Q: The target is an AlpA family phage regulatory protein from Pseudomonadota: MQTAPQSSEQSNSPPIPIKALRIKDVLEKTGLSRTHTYRLIERGDHPKPIQLSERVFLWDEADIDEWLIAKFKEAR

The starting binder is a nanobody: EVQLQASGGGLVQPGGSLRLSCAASGITFLIYSMSWYRQAPGKQREVVATIYLYKPTEYQDSVEGRFTISRDMAKNTVYLQMNSLKPEDTAVYFCNALVLGEEGERYWGQGTQVTVSS

Predicted complex (target, then binder):
């Protein structure tokens, strides 16, 4: 926990790197099946991928992490 | 296996209307987009309209305002309502779907002939 630098001091934290995930990586992180994940995306209840190219779809890991955190908070 | 069945083509007079249908069947994956393409004799196949799961629908400039793409999510069916048809709309119309499994894969249906002539 950053207690002293919580005010308007300089940001010394490095930029958060963007990590792109493929569907396999998303499933590994969330523990869900591919079928269930795609059903959730279809319903608007899961982070959506971007289309990088004709065949390649990517998720931002940060979006997946935020989604998981929110899901665990809702269950509590 | 994923299969696409296009139908609804025919012969119509200029100014007339047709409604094309394209039903997807087979292995159920996430359909990211469905598109209509057309190919006139001696020309390259071109995209006419695309409907996406979560992006705005896109139309070729020459058909915007005359054609409307829509879908029935329960039936995995896409439609192309074609109004105010012109002779230059004469072509074989093809549907396709971009389906997400492990990666994106595009599946094509057989074409349906649309002929606009007096």
């Amino acid at each position: 926990m950053q207690t002293a630098p919580q005010s308007s001091e300089q940001s010394n934290s490095p930029p958060i790197p963007i990590k792109a995930l493929r569907i396999k990586d998303v499933l590994e992180k969330t523990g869900l099946s591919r079928t269930h994940t795609y059903r959730l995306i279809e319903r608007g209840d899961h982070p959506k991928p971007i289309q990088l190219s004709e065949r390649v779809f990517l998720w931002d890991e940060a979006d997946i992490d935020e989604w998981l955190i929110a899901k665990f908070k809702e269950a509590r | 296996e994923v299969q696409l069945q296009a139908s609804g083509g025919g012969l119509v007079q200029p100014g007339g209307s047709l409604r094309l249908s394209c039903a997807a069947s087979g292995i159920t994956f996430l359909i990211y987009s469905m598109s209509w393409y057309r190919q006139a004799p001696g020309k390259q196949r071109e995209v006419v309209a695309t409907i996406y799961l979560y992006k705005p629908t896109e139309y070729q400039d020459s058909v915007e305002g005359r054609f409307t793409i829509s879908r029935d999510m329960a039936k995995n069916t896409v439609y192309l309502q074609m109004n105010s048809l012109k002779p230059e709309d004469t072509a074989v119309y093809f549907c396709n779907a971009l389906v997400l499994g492990e990666e994106g894969e595009r599946y094509w249906g057989q074409g349906t002939q649309v002929t606009v002539s007096s």

Where do they meet?

A: Numbering is sequential along each chain, with no antibody scheme. The binder's Leu30 and Tyr32 in CDR1, with Leu98 and Leu100 in CDR3, cover a patch around target Tyr38, Ile41 and Phe57. CDR2 reaches target Glu42, Lys48 and Pro49, while CDR3 forms salt bridges with target Glu54 and Arg55. Every structure and binding effect here is a prediction model's judgment, not a measurement.

Q: What comes of lysine in place of the binder's Leu98 and phenylalanine in place of Gly101?

A: The design is predicted to bind far worse than the start, our reference. Leu98 packs on target Phe57, and Gly101's backbone hydrogen-bonds to target Tyr38. The new pose is too uncertain to interpret.

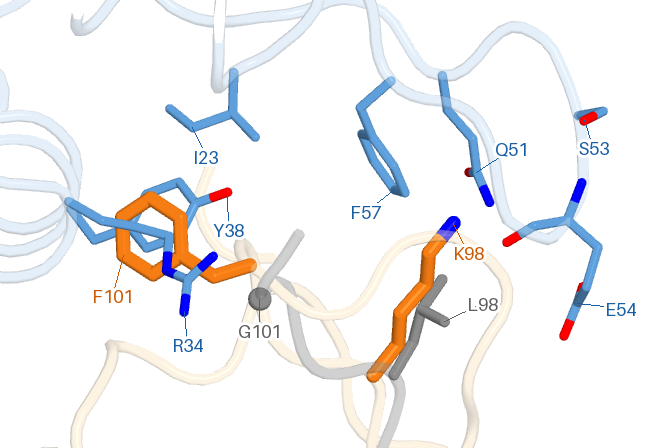
Lys98 and Phe101 overlaid on the reference pose near target Tyr38 and Phe57, with old side chains gray, new ones orange and target residues blue. These views use one predicted model apiece and draw its polar contacts as dashes; the text follows the consensus of the predictions, so the two can differ.

Q: And methionine in place of Leu100, alanine in place of Gly101 and proline in place of Gly104?

A: The calculation strongly disfavors them. Met100 and Ala101 keep the old contacts, but Pro104 trades a backbone hydrogen bond with target Arg55 for packing. Proline's lack of an amide hydrogen may contribute.

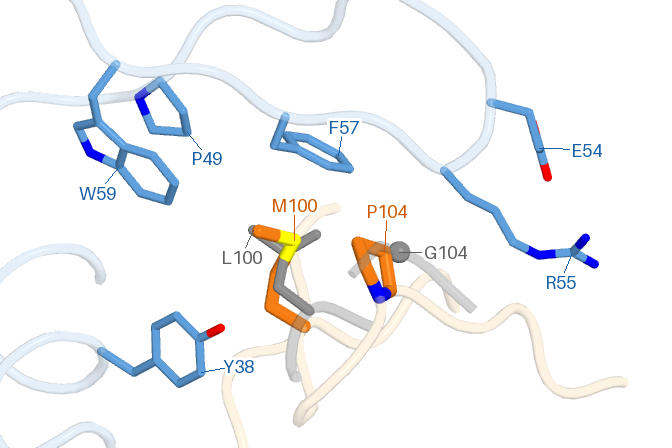
Met100 and Pro104 with target Tyr38, Arg55 and Phe57.

Q: What about tryptophan in place of Phe29 and tyrosine in place of Gly104?

A: Predicted binding is much worse. Phe29 only grazes target Arg34, while Gly104 bonds to target Arg55's backbone. Neither new ring can be placed reliably.

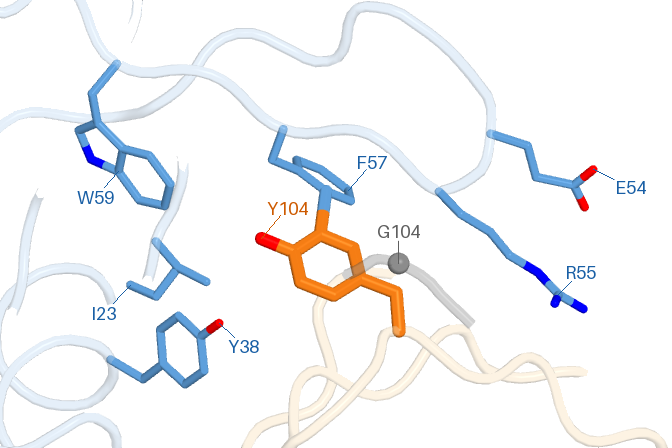
Tyr104 with target Tyr38 and Arg55.

Q: Glutamine in place of Leu98, glutamate in place of Gly101 and methionine in place of Gly104?

A: This design is heavily disfavored by the calculation. It alters CDR3's contact points with target Phe57, Tyr38 and Arg55 together, and no dependable pose emerges.

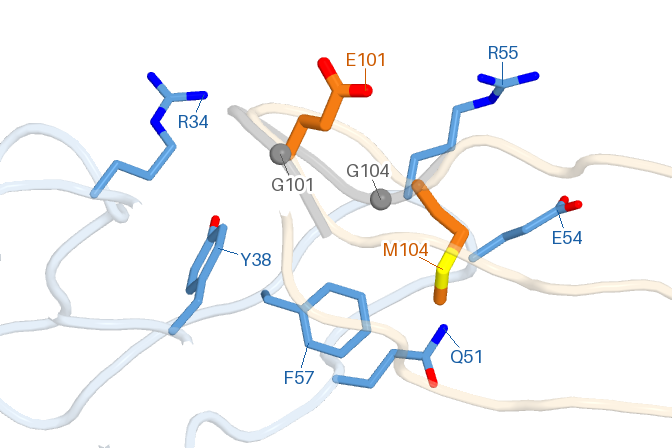
Met104 and Glu101 with target Tyr38 and Arg55.

Q: How about tryptophan in place of Phe29 and aspartate in place of Gly101?

A: The design is predicted to bind far worse. Glycine's flexibility may help the loop bond to target Tyr38, though the new geometry is unresolved.

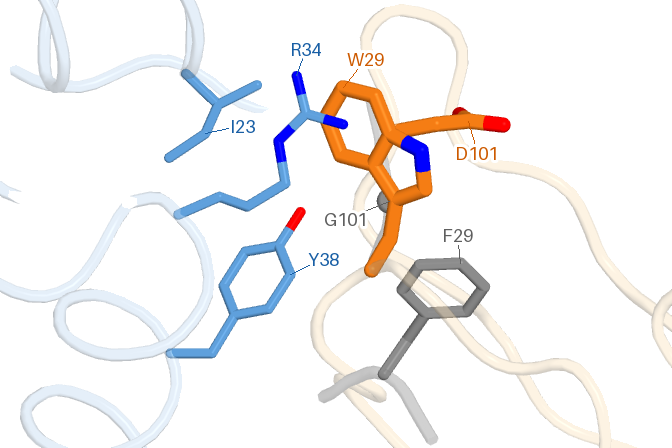
Trp29 and Asp101 with target Arg34 and Tyr38.

Q: Asparagine in place of Leu98 and lysine in place of Arg106?

A: The calculation strongly disfavors this too, leaving the pose uncertain. Asparagine is more polar than the leucine that meets target Phe57. Lysine keeps the charge but may not reproduce arginine's salt bridge with target Glu54.

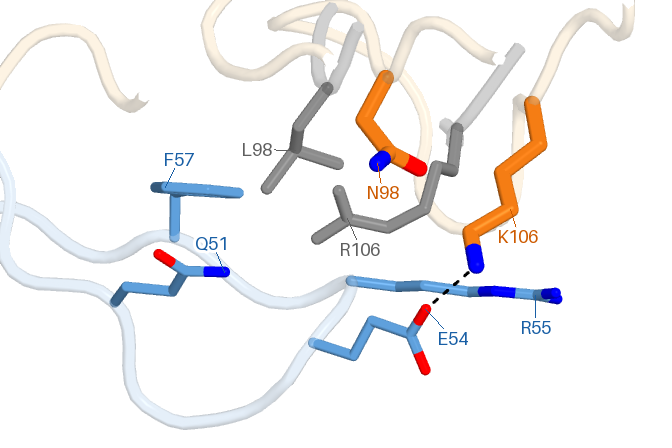
Lys106 and Asn98 with target Glu54 and Phe57.

Q: What of serine in place of Gly101 and proline in place of Glu105?

A: Binding is expected to be much worse. Gly101 bonds to target Tyr38, and Glu105 merely brushes target Arg55. Both swaps could restrict the loop, but there is no trustworthy structure to show it.

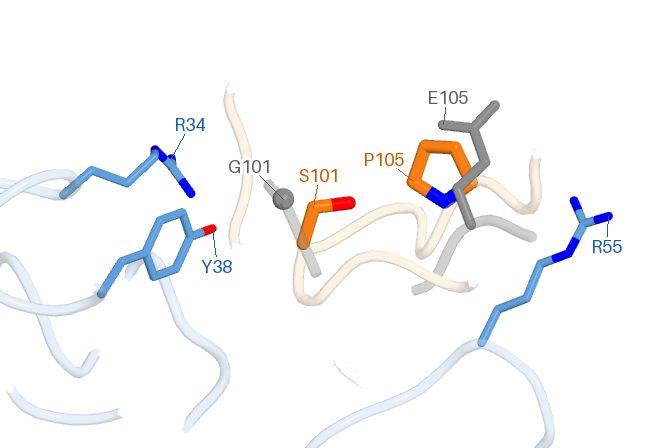
Ser101 and Pro105 with target Tyr38 and Arg55.

Q: In CDR2, valine in place of Leu53 and leucine in place of Tyr54?

A: This one is predicted to bind far worse. Leu53 lies against target Glu42, while Tyr54 packs on target Lys48 and bonds to target Pro49's backbone. Smaller side chains may cover this surface poorly, although their placement is unclear.

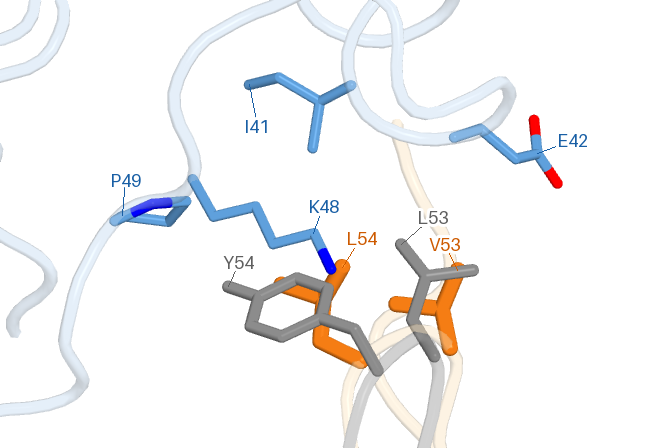
Val53 and Leu54 with target Glu42, Lys48 and Pro49.

Q: Serine in place of Leu98 and tryptophan in place of Gly104?

A: The calculation disfavors the pair by a wide margin. It shrinks the side chain touching target Phe57 and adds bulk where the loop meets target Arg55. Without a reliable pose, the cause stays open.

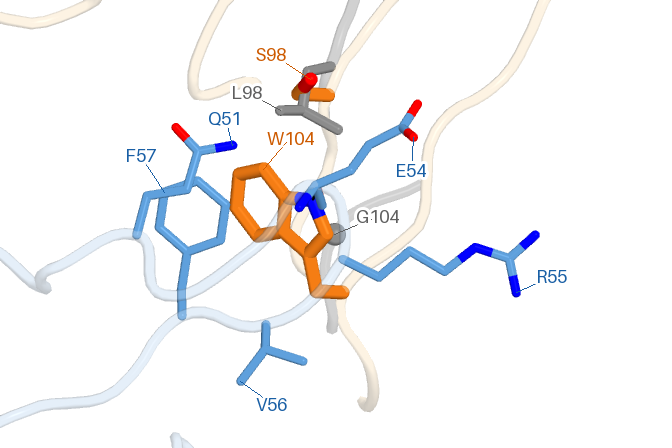
Ser98 and Trp104 with target Arg55 and Phe57.

Q: Tyrosine in place of Phe29, glutamate in place of Leu100 and tryptophan in place of Gly101?

A: Predicted binding is far worse, so the start remains the reference. Leu100 rests on target Tyr38 and Phe57, rings that probably suit a charged group poorly. The new arrangement is uncertain, and the other swaps may also matter.

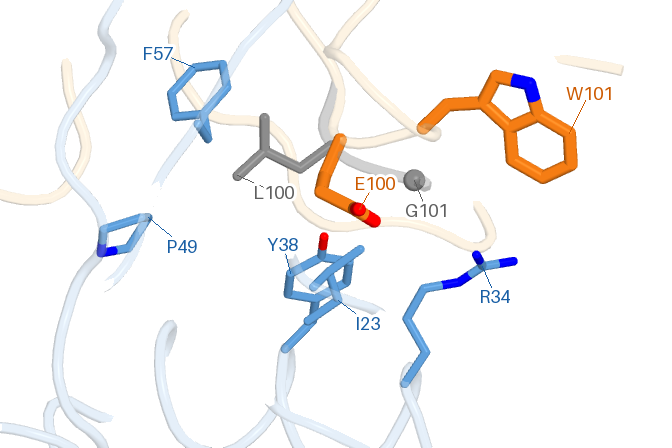
Glu100 and Trp101 overlaid on the reference pose with target Tyr38 and Phe57.

Q: Serine in place of Tyr32 and phenylalanine in place of Tyr54?

A: This design is predicted to bind better and becomes the reference. Ser32 still touches target Phe57 and adds hydrogen bonds to target Gln51 and target Glu54's backbone. Phe54 loses the bond to target Pro49 but nestles against target Ile41, Lys48, Pro49 and Phe57, a largely nonpolar surface that plausibly suits a plain ring. Its backbone bonds to target Gln51.

The pose shifts: binder Ser33 and Tyr52 gain contacts, Leu53 and Met73 leave target Glu42, and Leu98 leaves target Phe57. Neither swap can be credited alone.

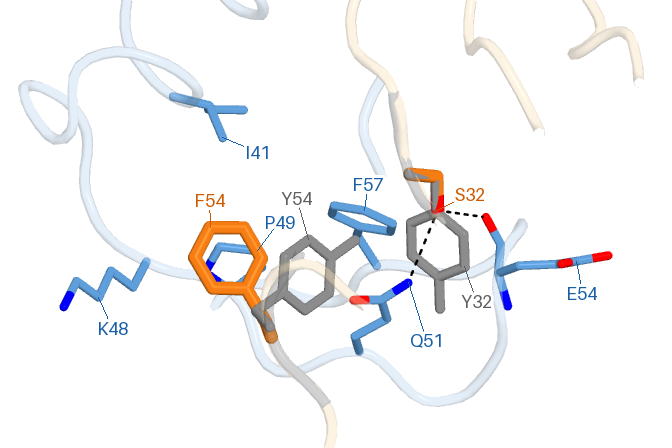
Ser32 and Phe54 with target Ile41, Gln51 and Phe57, the old binder overlaid on the new pose.

Q: From there, isoleucine in place of Leu30, alanine in place of Phe54 and phenylalanine in place of Glu102?

A: The calculation strongly disfavors them. Leu30 covers target Tyr38, Ile41 and Glu42, and isoleucine changes that shape. Alanine lacks Phe54's ring, and phenylalanine cannot make Glu102's salt bridge with target Arg34. Any of these could matter, as the pose is unresolved.

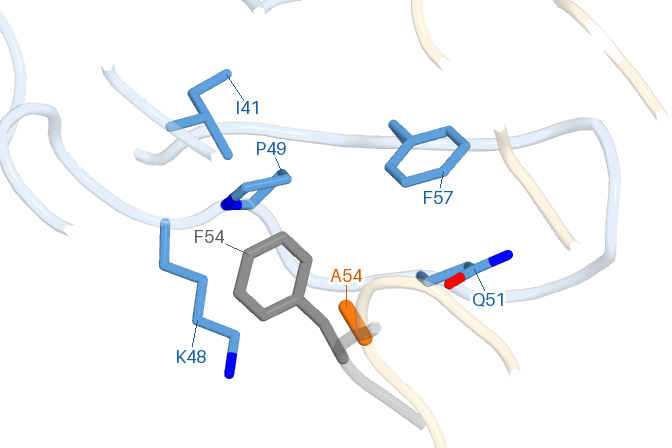
Ala54 with target Ile41, Lys48, Pro49 and Phe57.

Q: Methionine in place of both Phe29 and Leu30, and tyrosine in place of Leu100?

A: It is predicted to bind much worse. Met29 gains target Arg34 and Tyr100 adds target Ile23, but Met30 keeps only target Tyr38, dropping Ile41 and Glu42. Binder Glu102's salt bridge also goes. The new packing apparently does not make up for these losses.

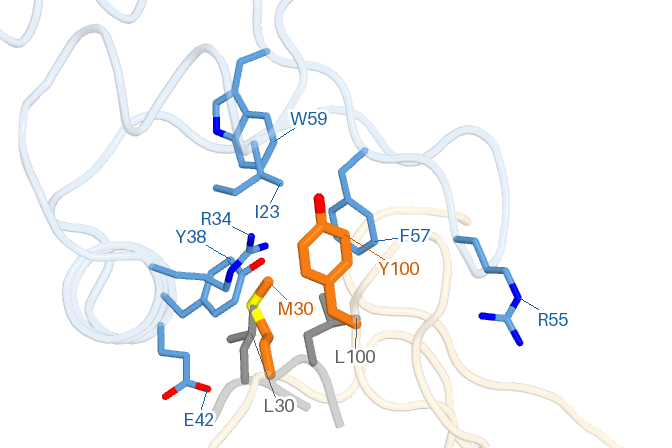
Tyr100 and Met30 with target Ile23, Tyr38 and Phe57.

Q: Glycine in place of Ser33, phenylalanine in place of Leu98 and tyrosine in place of Gly104?

A: The calculation favors this design, and all three swaps join the reference. Gly33 gives up a hydrogen bond to target Glu54, while Phe98 lies against target Glu54 and Arg55 as leucine does. Tyr104 exchanges glycine's backbone bond to target Arg55 for packing on Arg55 and target Tyr38, plus a hydrogen bond to Tyr38.

Elsewhere, Leu30 reaches target Phe57 and Gly101's backbone bonds to target Arg34, though Glu102's salt bridge is lost. Tyr104 also appears in the disfavored design with Trp29, so its value may depend on its surroundings.

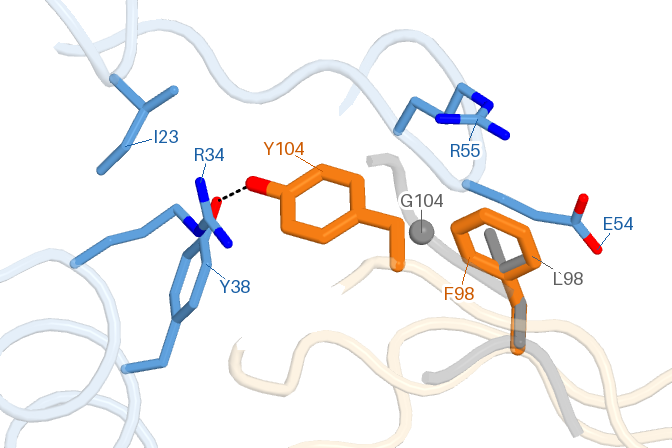
Tyr104 and Phe98 with target Tyr38, Glu54 and Arg55.

Q: Glycine in place of Ser35, threonine in place of Phe54 and glutamine in place of Arg106?

A: Binding is expected to be far worse. Ser35 hardly meets target Glu54, so the likelier costs are Phe54's ring and the charge that pairs Arg106 with that glutamate. No dependable structure confirms this.

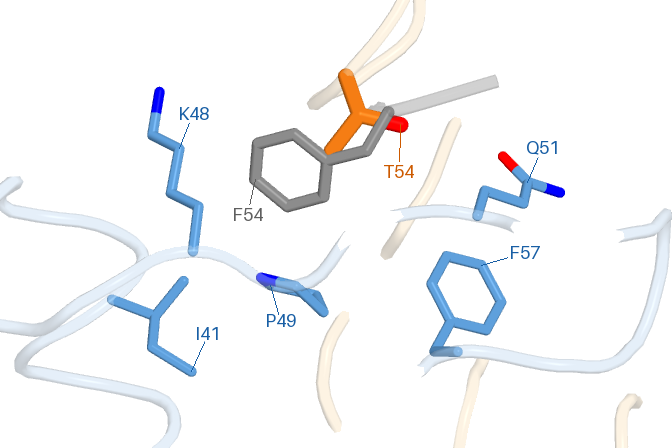
Thr54 with target Ile41, Lys48, Pro49 and Phe57.

Q: Tyrosine in place of Ser32, glycine in place of Tyr104 and glutamate in place of Arg106?

A: These are heavily disfavored by the calculation, with no clear pose. Two swaps restore starting residues where the reference bonds to target Gln51, Glu54 and Tyr38. The third reverses the charge facing target Glu54, which could cause repulsion.

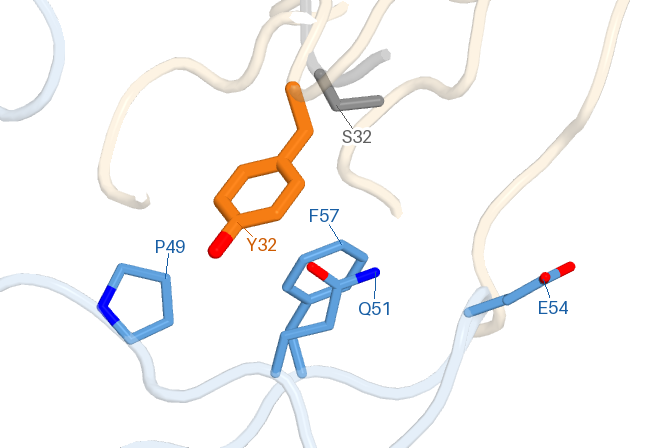
Tyr32 with target Gln51, Glu54 and Phe57.

Q: Glutamate in place of Leu30, arginine in place of Gly101 and tryptophan in place of Tyr104?

A: The design is predicted to bind far worse. Glu30 gains a salt bridge with target Arg34 but leaves target Glu42 and Phe57. Arg101 only skims Arg34, losing glycine's backbone bond, and Trp104 rests on target Arg55 and Phe57 rather than bonding to target Tyr38. Binder Leu100 also leaves Tyr38. The new charge pair seems poor compensation.

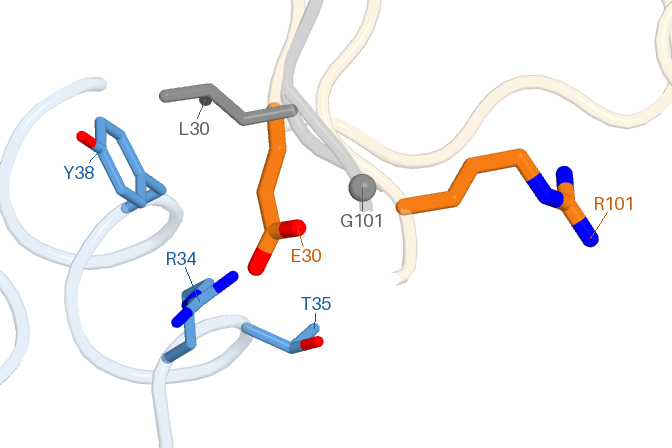
Glu30 and Arg101 with target Arg34, Thr35 and Tyr38, the old binder overlaid on the new pose.

Q: Phenylalanine in place of Leu53, asparagine in place of Phe54 and tyrosine in place of Phe98?

A: Predicted binding is worse. Phe53 takes over the surface Phe54 covers in the reference, Asn54 bonds to target Pro49 and Gln51, and Tyr98 adds a hydrogen bond to target Arg55. Meanwhile, Tyr52 loses its packing on target Glu54, and Tyr104 on target Arg55. These mixed changes do not clearly explain the outcome.

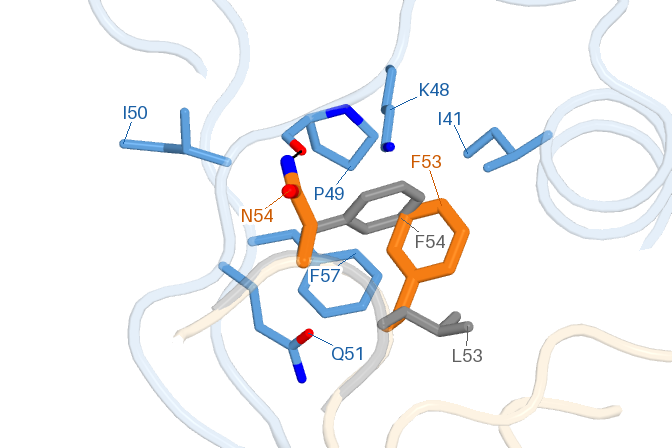
Phe53 and Asn54 with target Ile41, Pro49, Gln51 and Phe57.

Q: Which design comes out best?

A: It is the one carrying Ser32, Gly33, Phe54, Phe98 and Tyr104. It is predicted to bind better than the start, with moderate confidence in the interface. Its sequence is: EVQLQASGGGLVQPGGSLRLSCAASGITFLISGMSWYRQAPGKQREVVATIYLFKPTEYQDSVEGRFTISRDMAKNTVYLQMNSLKPEDTAVYFCNAFVLGEEYERYWGQGTQVTVSS

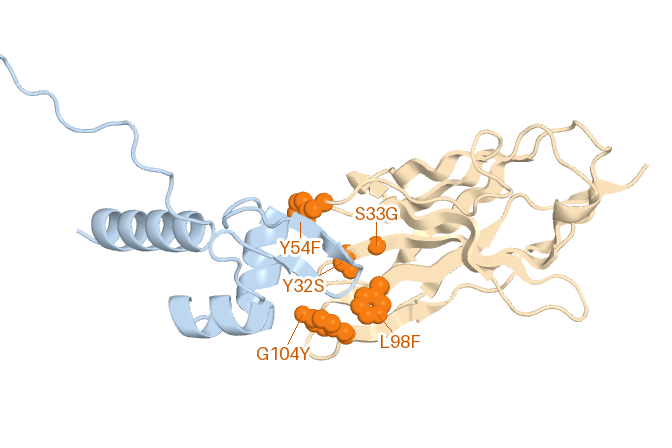
The final complex, with the target pale blue, the binder pale orange and side chains that differ from the start as orange spheres.

Q: What does this target want from a binder?

A: The predictions favor nonpolar cover for target Tyr38, Ile41, Pro49 and Phe57, supplied by leucines at binder positions 30 and 100 and phenylalanine at 54. Around that core, they favor a small serine at 32 beside target Gln51 and Glu54, a hydrophobic residue at 98, tyrosine at 104 against target Tyr38, and arginine at 106 paired with target Glu54.

They disfavor designs that replace Gly101, remove the ring at 54, put acids at 30, 100 or 106, or put nonaromatic polar residues at 98. Every design combines swaps, so these are patterns across designs rather than isolated effects.